The starting design was a 92-residue minibinder of four helices, modelled against the biotin carboxyl carrier protein of acetyl-CoA carboxylase from Planctomycetota.

Target sequence: MDIEKIRELVDMMVEHDLLELSVRDGDIEVNLRRPGTTGNGAVPVVHASSNASAPPAQAEAGSPPPTDEPEVEFLEITSPMVGTFYAAPDPESPPYVQPGSRVHPDTVVCIVEAMKVFNEIKAELSGTIEKVLVENEQAVEYGQPLFLVRPA

Starting binder sequence: GFREIMNIILKLFQEKIKGLSLDEVMKEYEKYMEVAMLVFRLYAKGSNKQKKLKLYTEFKLSMNKAVKEKFKGDEEKQKRFSRFAFYWARHQ

The predicted pose of the binder on its target:
Amino acid sequence: MDIEKIRELVDMMVEHDLLELSVRDGDIEVNLRRPGTTGNGAVPVVHASSNASAPPAQAEAGSPPPTDEPEVEFLEITSPMVGTFYAAPDPESPPYVQPGSRVHPDTVVCIVEAMKVFNEIKAELSGTIEKVLVENEQAVEYGQPLFLVRPA
Amino acid sequence: GFREIMNIILKLFQEKIKGLSLDEVMKEYEKYMEVAMLVFRLYAKGSNKQKKLKLYTEFKLSMNKAVKEKFKGDEEKQKRFSRFAFYWARHQ
Repeated sequence: MDIEKIRELVDMMVEHDLLELSVRDGDIEVNLRRPGTTGNGAVPVVHASSNASAPPAQAEAGSPPPTDEPEVEFLEITSPMVGTFYAAPDPESPPYVQPGSRVHPDTVVCIVEAMKVFNEIKAELSGTIEKVLVENEQAVEYGQPLFLVRPA
Repeated sequence: GFREIMNIILKLFQEKIKGLSLDEVMKEYEKYMEVAMLVFRLYAKGSNKQKKLKLYTEFKLSMNKAVKEKFKGDEEKQKRFSRFAFYWARHQ
């Protein structure tokens, strides 16, 4: 089994509108299946009717322990989509931002690439970049924090 | 399923690149990635598109890692490959 054979199988499925194709070549079995294939009629009778409420946990309203130092509340710039994180517009350029960079809502801070579509991500807030939370070329998910930002 | 097909493509690539130069590896990378994209498009209709996109992204990173591991200790070749992979992704 080689990659050209897999391409042929995929092309055959598209051309002939096949729902499932299975090919075995020695120890390798390739099974291609389109979404939306229904098997047997499923009986979707699941009745989960009980709310097993735990007793309310009493949060101690509290005198906090002594606090060593005031904490700065940071904001986060999050990814609006799944994809690959790129810190710079290309490998030859410096990053869009680094710790210490000031950002405004329209400041482009990175790219997230998915399926060859490159999306410039804007900060959508104001402040100073405190930390970059992801590495260049890292996979990121929807809502994943990318930058830690000290408010303006 | 989709995960299994991506794993098969990755294993075929890892075997194919044994003994190849970086230039030859980059040619094979394009072929394998193109097929992986076709498989993704076949599977991405309907529900769970976001889950399949995550799996495809993880697959792409695994492909890149396989190349970087093949040229472990050769920073020049790893840098050349990273640049190639970036521009391949940008210039479909």

The binder's first two helices lay against the target's N-terminal region, from the helix bearing Ile3, Ile6 and Arg7 to the strand around Leu32. Its third helix crossed the target's Val82, Thr84 and Ala139, with salt bridges to Glu113, Glu137 and Glu141, while its fourth covered the target's Pro91 and Phe118. Binder side chains from helices 2, 3 and 4 gathered around the target loop carrying Met115 and Lys116.

All structures here were computed, and so was every verdict on whether a mutation strengthened, weakened or maintained binding; nothing was measured. Each variant carried one new binder mutation and was compared with the reference, meaning the best design up to that point.

Tyrosine in place of Trp88, in helix 4, ranked worse. The tryptophan had rested against the target's Lys116 and made a hydrogen bond to it through its own backbone. The variant could not be placed on the target with confidence, so there were no new contacts to interpret.

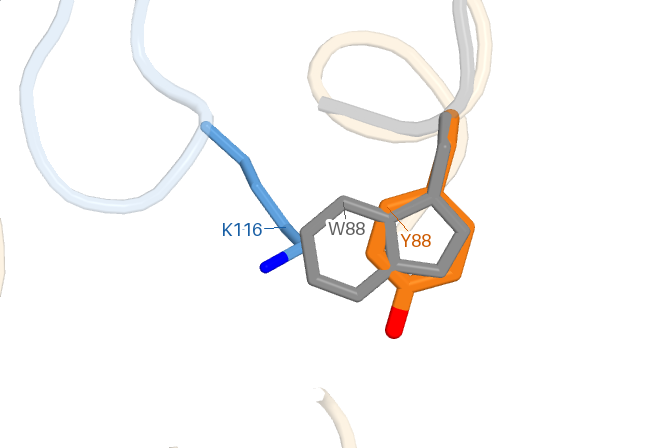
Tyrosine in place of Trp88 near the target's Lys116, with the old side chain gray, the new one orange and target residues blue, as in all the close-ups. In every panel, a dashed line is a polar contact in that particular model; the discussion ignores those that don't recur across predictions.

Lysine in place of Leu42, in helix 2, left the ranking about the same. The leucine had touched the target's Met13 and Arg34, whereas the lysine lay against Val14 and formed a salt bridge with Asp11. Elsewhere, the binder's Val39 gained the target's Val10, and its Tyr43 lost a hydrogen bond to the backbone of the target's Asn31. Gains and losses may have cancelled.

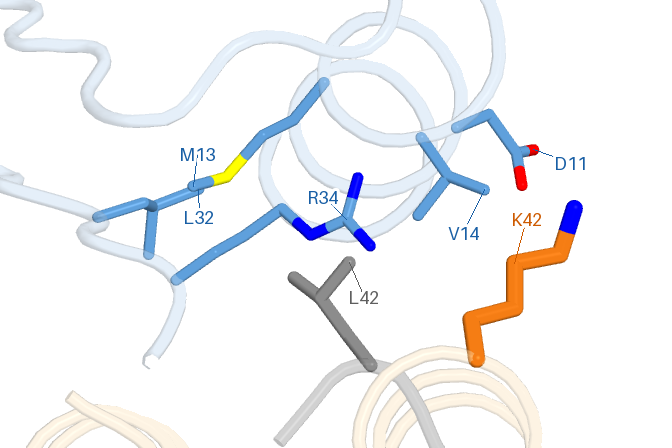
Lysine in place of Leu42, with the target's Asp11, Met13, Val14 and Arg34.

Tyrosine in place of Leu42 was likewise neutral in the calculation. The ring kept the target's Met13 and Arg34, added Val14 and hydrogen-bonded to the backbone of Leu18. With aliphatic, charged and aromatic side chains all ranking alike, this position appeared tolerant, and leucine was retained.

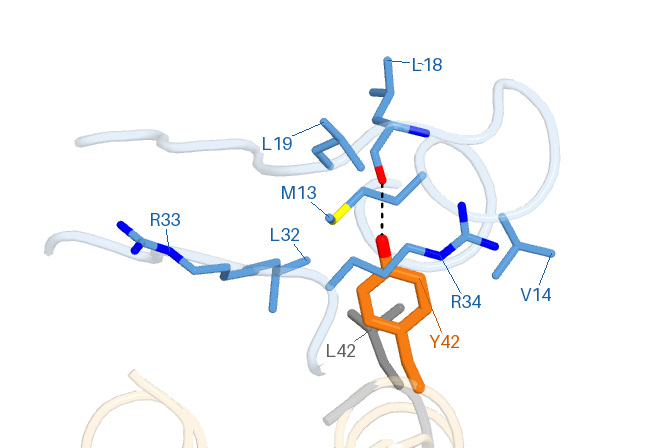
Tyrosine in place of Leu42, with the target's Met13, Val14, Leu18 and Arg34.

Leucine in place of Lys54, in helix 3, was favored by the calculation. The lysine had formed a salt bridge with the target's Glu141. The leucine gave up that charge pair but stayed against Glu141 and also reached Val82, while the binder's Leu61 picked up the target's Glu137. An exposed salt bridge often earns little because water competes for both partners, so covering a nonpolar valine was plausibly the better trade. This variant became the reference.

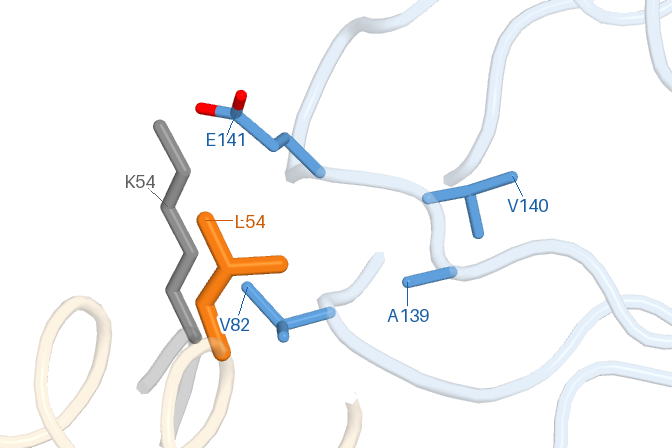
Leucine in place of Lys54, with the target's Val82 and Glu141.

With leucine in place of Ile5, in helix 1, predicted binding was essentially unchanged. The isoleucine had touched the target's Asn31 and Leu32, and the leucine touched only Leu32. Either isomer apparently supplied enough nonpolar surface beside this strand, and the reference stood.

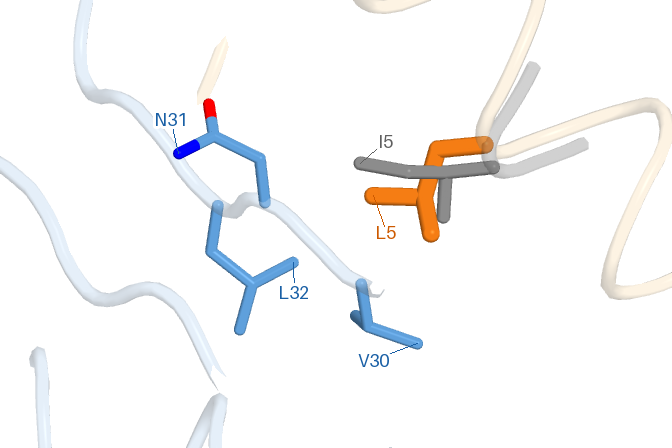
Leucine in place of Ile5, with the target's Asn31 and Leu32.

Lysine in place of Tyr56, in helix 3, ranked far worse. The tyrosine had been one of several binder residues enclosing the target's Met115, and the variant yielded no reliable binding geometry. Methionine sits well against aromatic rings, so a flexible, charged chain probably made a poor wall for that pocket.

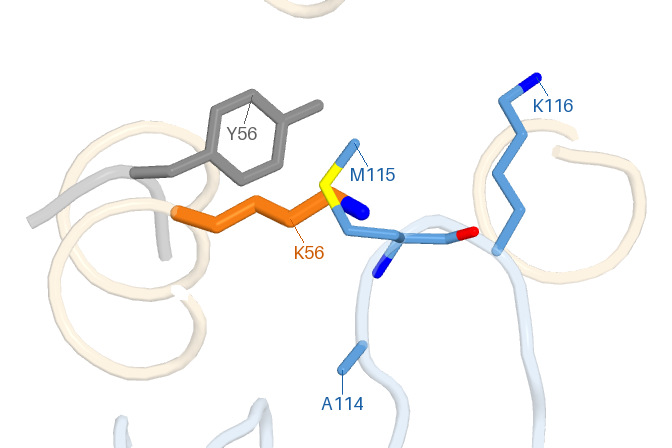
Lysine in place of Tyr56, with the variant overlaid on the earlier design's pose beside the target's Ala114, Met115 and Lys116.

Tyrosine in place of Trp88, now tested alongside Leu54, was again disfavored. This time the model showed the tyrosine lying against the target's Lys116 and hydrogen-bonding to it, but the backbone hydrogen bond was gone, and the binder's Tyr87 no longer rested on the target's Pro91. The larger indole may have been better at covering the lysine and seating this end of helix 4.

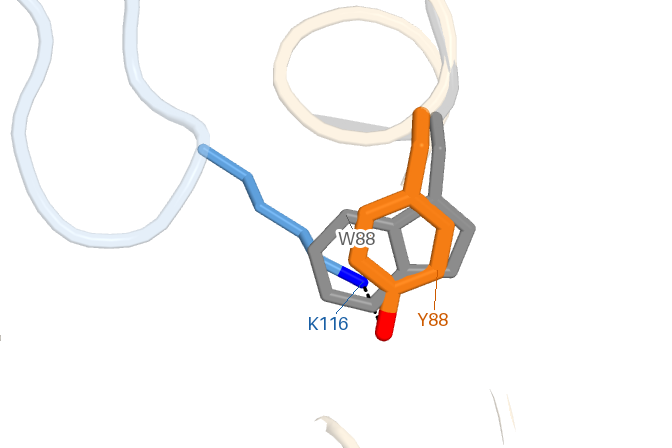
Tyrosine in place of Trp88 in the Leu54 background, beside the target's Lys116.

Aspartate in place of Ile9, in helix 1, ranked better. The isoleucine had leaned on the target's Ile3, while the aspartate had no consistent partner on the target. Other contacts also disappeared: the binder's Ile5 and Ile8 left the target's Asn31 and Ile28, respectively, and its Tyr43 lost the hydrogen bond to the target's Asn31. These losses did not explain the improvement. Asp9 joined Leu54 in the reference.

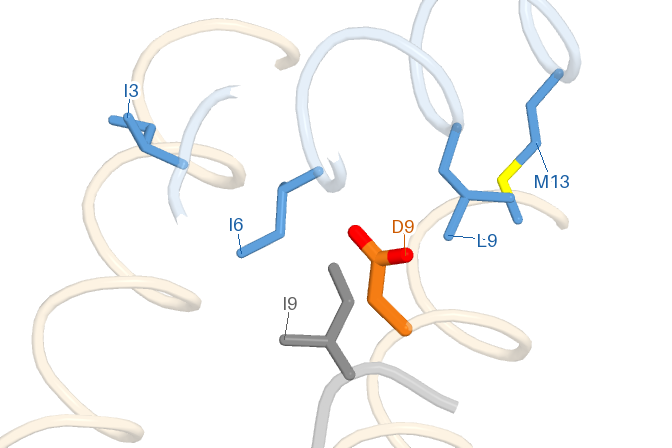
Aspartate in place of Ile9, with the target's Ile3, Ile6, Leu9 and Met13.

Tyrosine in place of Arg83, in helix 4, was expected to hurt. The arginine had touched the target's Pro91 and formed a salt bridge with Glu92. The tyrosine lay against both but could not pair with the charge. The binder's Tyr87 also lost a hydrogen bond to that glutamate, although its Tyr43 regained the one to the target's Asn31. Glu92 seemed to need polar partners more than a covering ring.

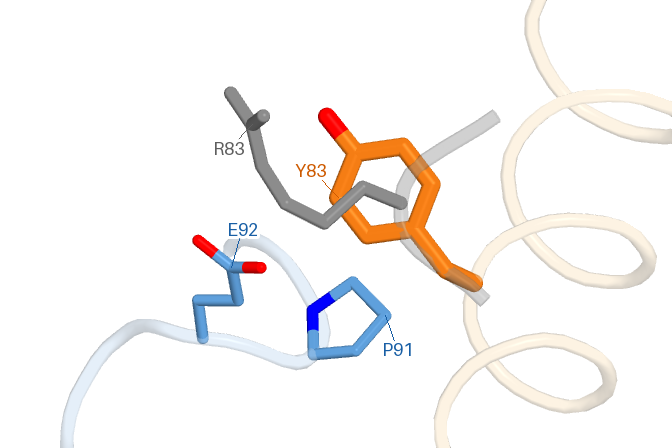
Tyrosine in place of Arg83, with the target's Pro91 and Glu92.

Glutamine in place of Lys31, in helix 2, made no appreciable difference to the ranking. Neither side chain held a persistent target contact in this comparison, which was consistent with the exchange of one long polar residue for another mattering little. The lysine stayed.

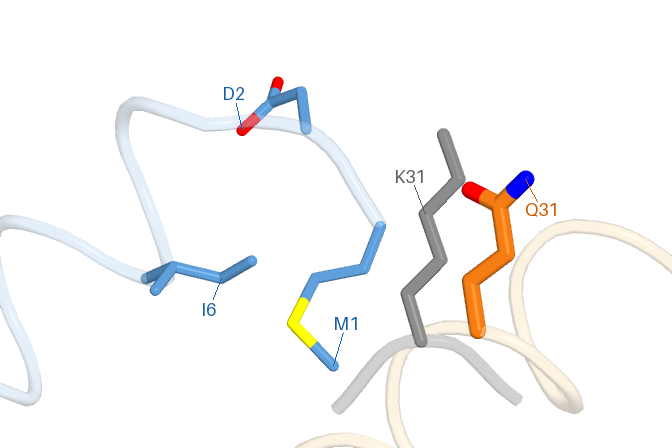
Glutamine in place of Lys31, with the target's Met1, Asp2 and Ile6.

Lysine in place of Leu54, a return to the starting residue, was strongly disfavored. The salt bridge with the target's Glu141 came back, but the contact with Val82 went. Along the same helix, the binder's Thr57 lost the target's Thr84, and its Leu61 lost the target's Glu137 and Gln138. Contacts gained by the binder's Asp9 and Leu38 with the target's N-terminal helix did not compensate. The reversal supported the idea that leucine helped helix 3 lie closely along the target.

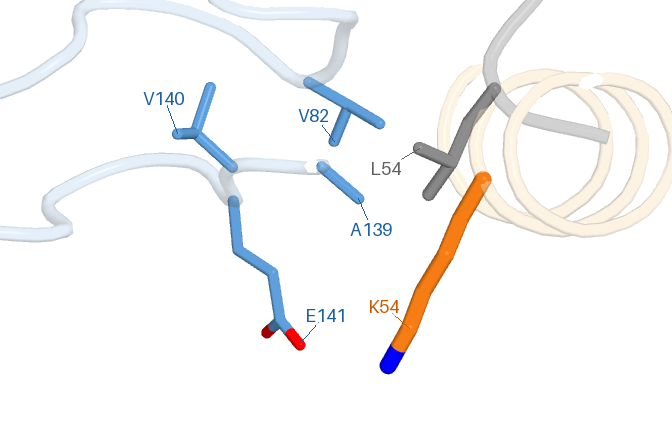
Lysine in place of Leu54, with the target's Val82, Ala139 and Glu141.

Leucine in place of Ala89, in helix 4, was expected to help. The alanine had reached only the target's Phe118, whereas the leucine also touched Glu113 and Lys116. It probably filled space that a methyl group left open, meeting both the aromatic ring and the nonpolar stems of the charged residues. The reference now carried Asp9, Leu54 and Leu89.

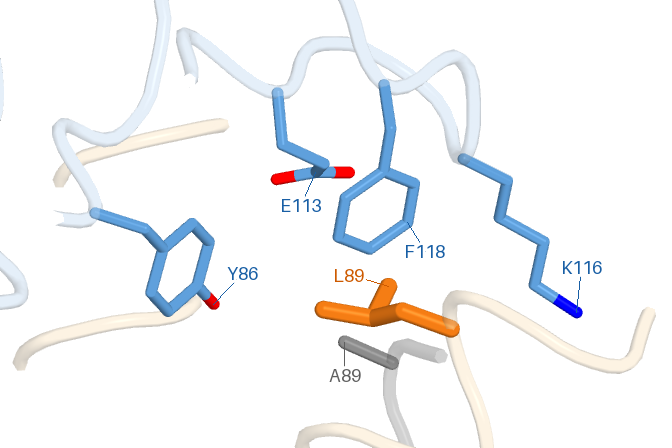
Leucine in place of Ala89, with the target's Glu113, Lys116 and Phe118.

Glutamine in place of Asn64, in helix 3, ranked level with the reference. Both amides only grazed the target's Glu137. The binder shifted its position and its Leu61 gained the target's Thr84, but the longer side chain found no firm partner, and the mutation was not kept.

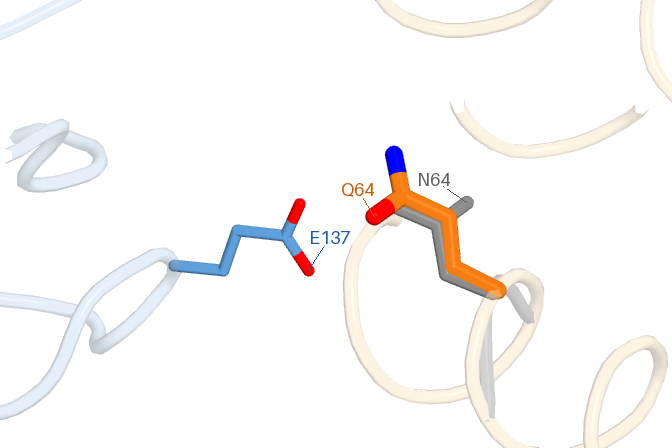
Glutamine in place of Asn64 near the target's Glu137, with the old binder overlaid on the new pose.

Valine in place of Leu54 ranked much worse. It touched the same target residues, Val82 and Glu141, so the identity of its partners did not account for the drop. Farther away, the binder's Leu89 lost the target's Lys116, while its Ile5 and Tyr43 gained contacts along the target's strand. Valine is shorter than leucine and less comfortable in a helix, and either property may have mattered. Being nonpolar was evidently not enough here.

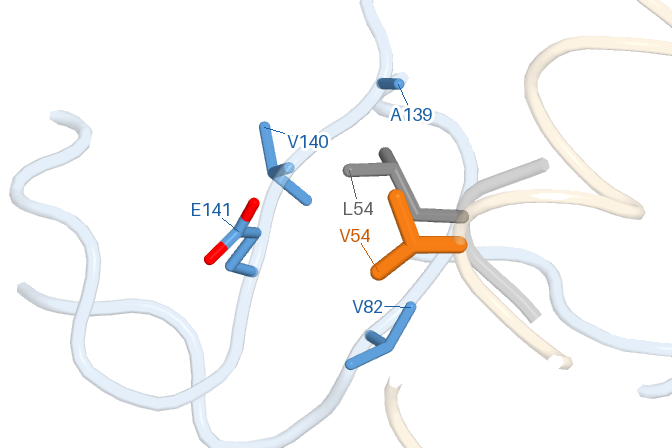
Valine in place of Leu54, with the target's Val82 and Glu141.

Histidine in place of Leu61, in helix 3, was heavily disfavored by the calculation. The leucine had spanned the target's Glu137, Gln138 and Ala139, and the histidine exchanged that packing for a hydrogen bond to the backbone of Glu137. The binder moved, separating its Leu53, Tyr87 and Leu89 from the target's Ala114, Glu92 and Glu113, respectively. A flat, polar ring seemed unable to seat the helix as leucine had.

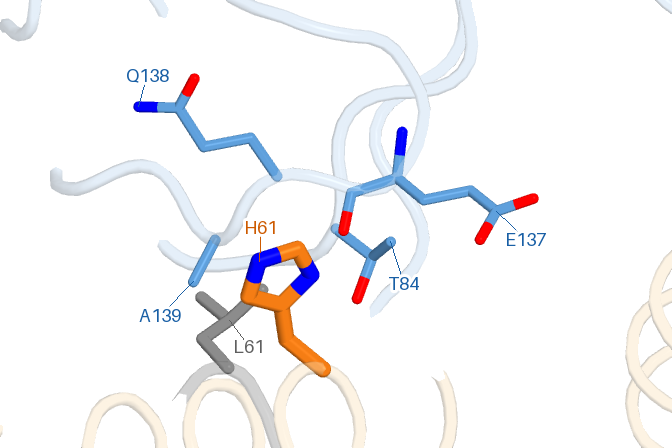
Histidine in place of Leu61, with the target's Glu137, Gln138 and Ala139.

Isoleucine in place of Tyr43, in helix 2, ranked worse. It preserved the contact with the target's Leu32 but had no hydroxyl to bond to the backbone of Asn31. That bond had vanished in other variants without a net penalty, so the loss of the ring's bulk may also have contributed. The tyrosine was kept.

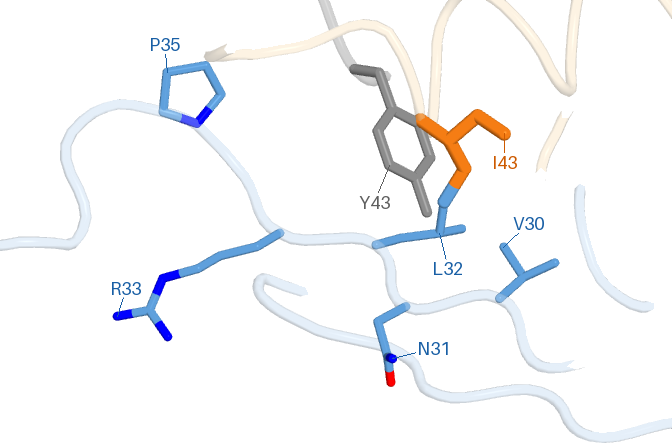
Isoleucine in place of Tyr43, with the target's Asn31, Leu32 and Arg33.

The best design overall therefore carried aspartate in place of Ile9, leucine in place of Lys54 and leucine in place of Ala89. It ranked far better than the start, and its interface was predicted with confidence.

Final binder sequence: GFREIMNIDLKLFQEKIKGLSLDEVMKEYEKYMEVAMLVFRLYAKGSNKQKKLLLYTEFKLSMNKAVKEKFKGDEEKQKRFSRFAFYWLRHQ

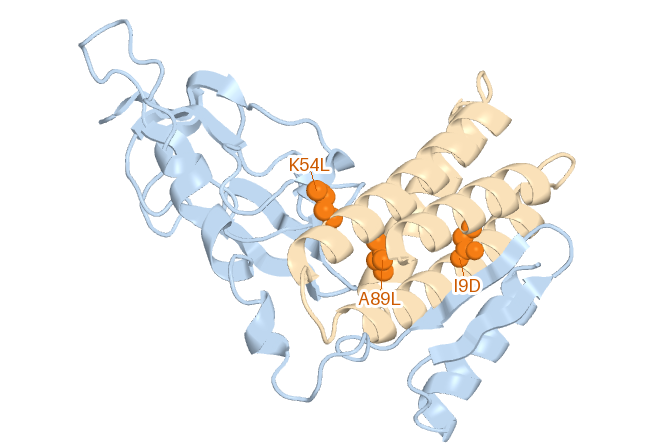
The whole final complex, with the target pale blue, the binder pale orange and the side chains that differ from the start as orange spheres.

For this target, the predictions favored close nonpolar packing along binder helices 3 and 4. Leucine suited position 54 against the target's Val82, position 61 across its Glu137 to Ala139, and position 89 beside its Phe118. They also favored large aromatics around the target's Met115 and Lys116, with tyrosine at binder position 56 and tryptophan at 88, and a tyrosine at 43 beside the target's Asn31 and Leu32.

Positive charge was preferred at binder position 83, facing the target's Glu92. The binder's Lys60 and Lys68 also paired with the target's Glu113 and Glu137 in the final model, though neither was varied. Binder positions 5, 31, 42 and 64 tolerated the alternatives tried, and position 9 favored aspartate for reasons the contacts left open.

The changes to avoid, according to the calculations, were shrinking the aromatics at 43 and 88, putting lysine beside the target's Met115, shortening Leu54 to valine, removing the charge at 83, and trading the packing of the binder's Leu54 or Leu61 for a salt bridge or hydrogen bond.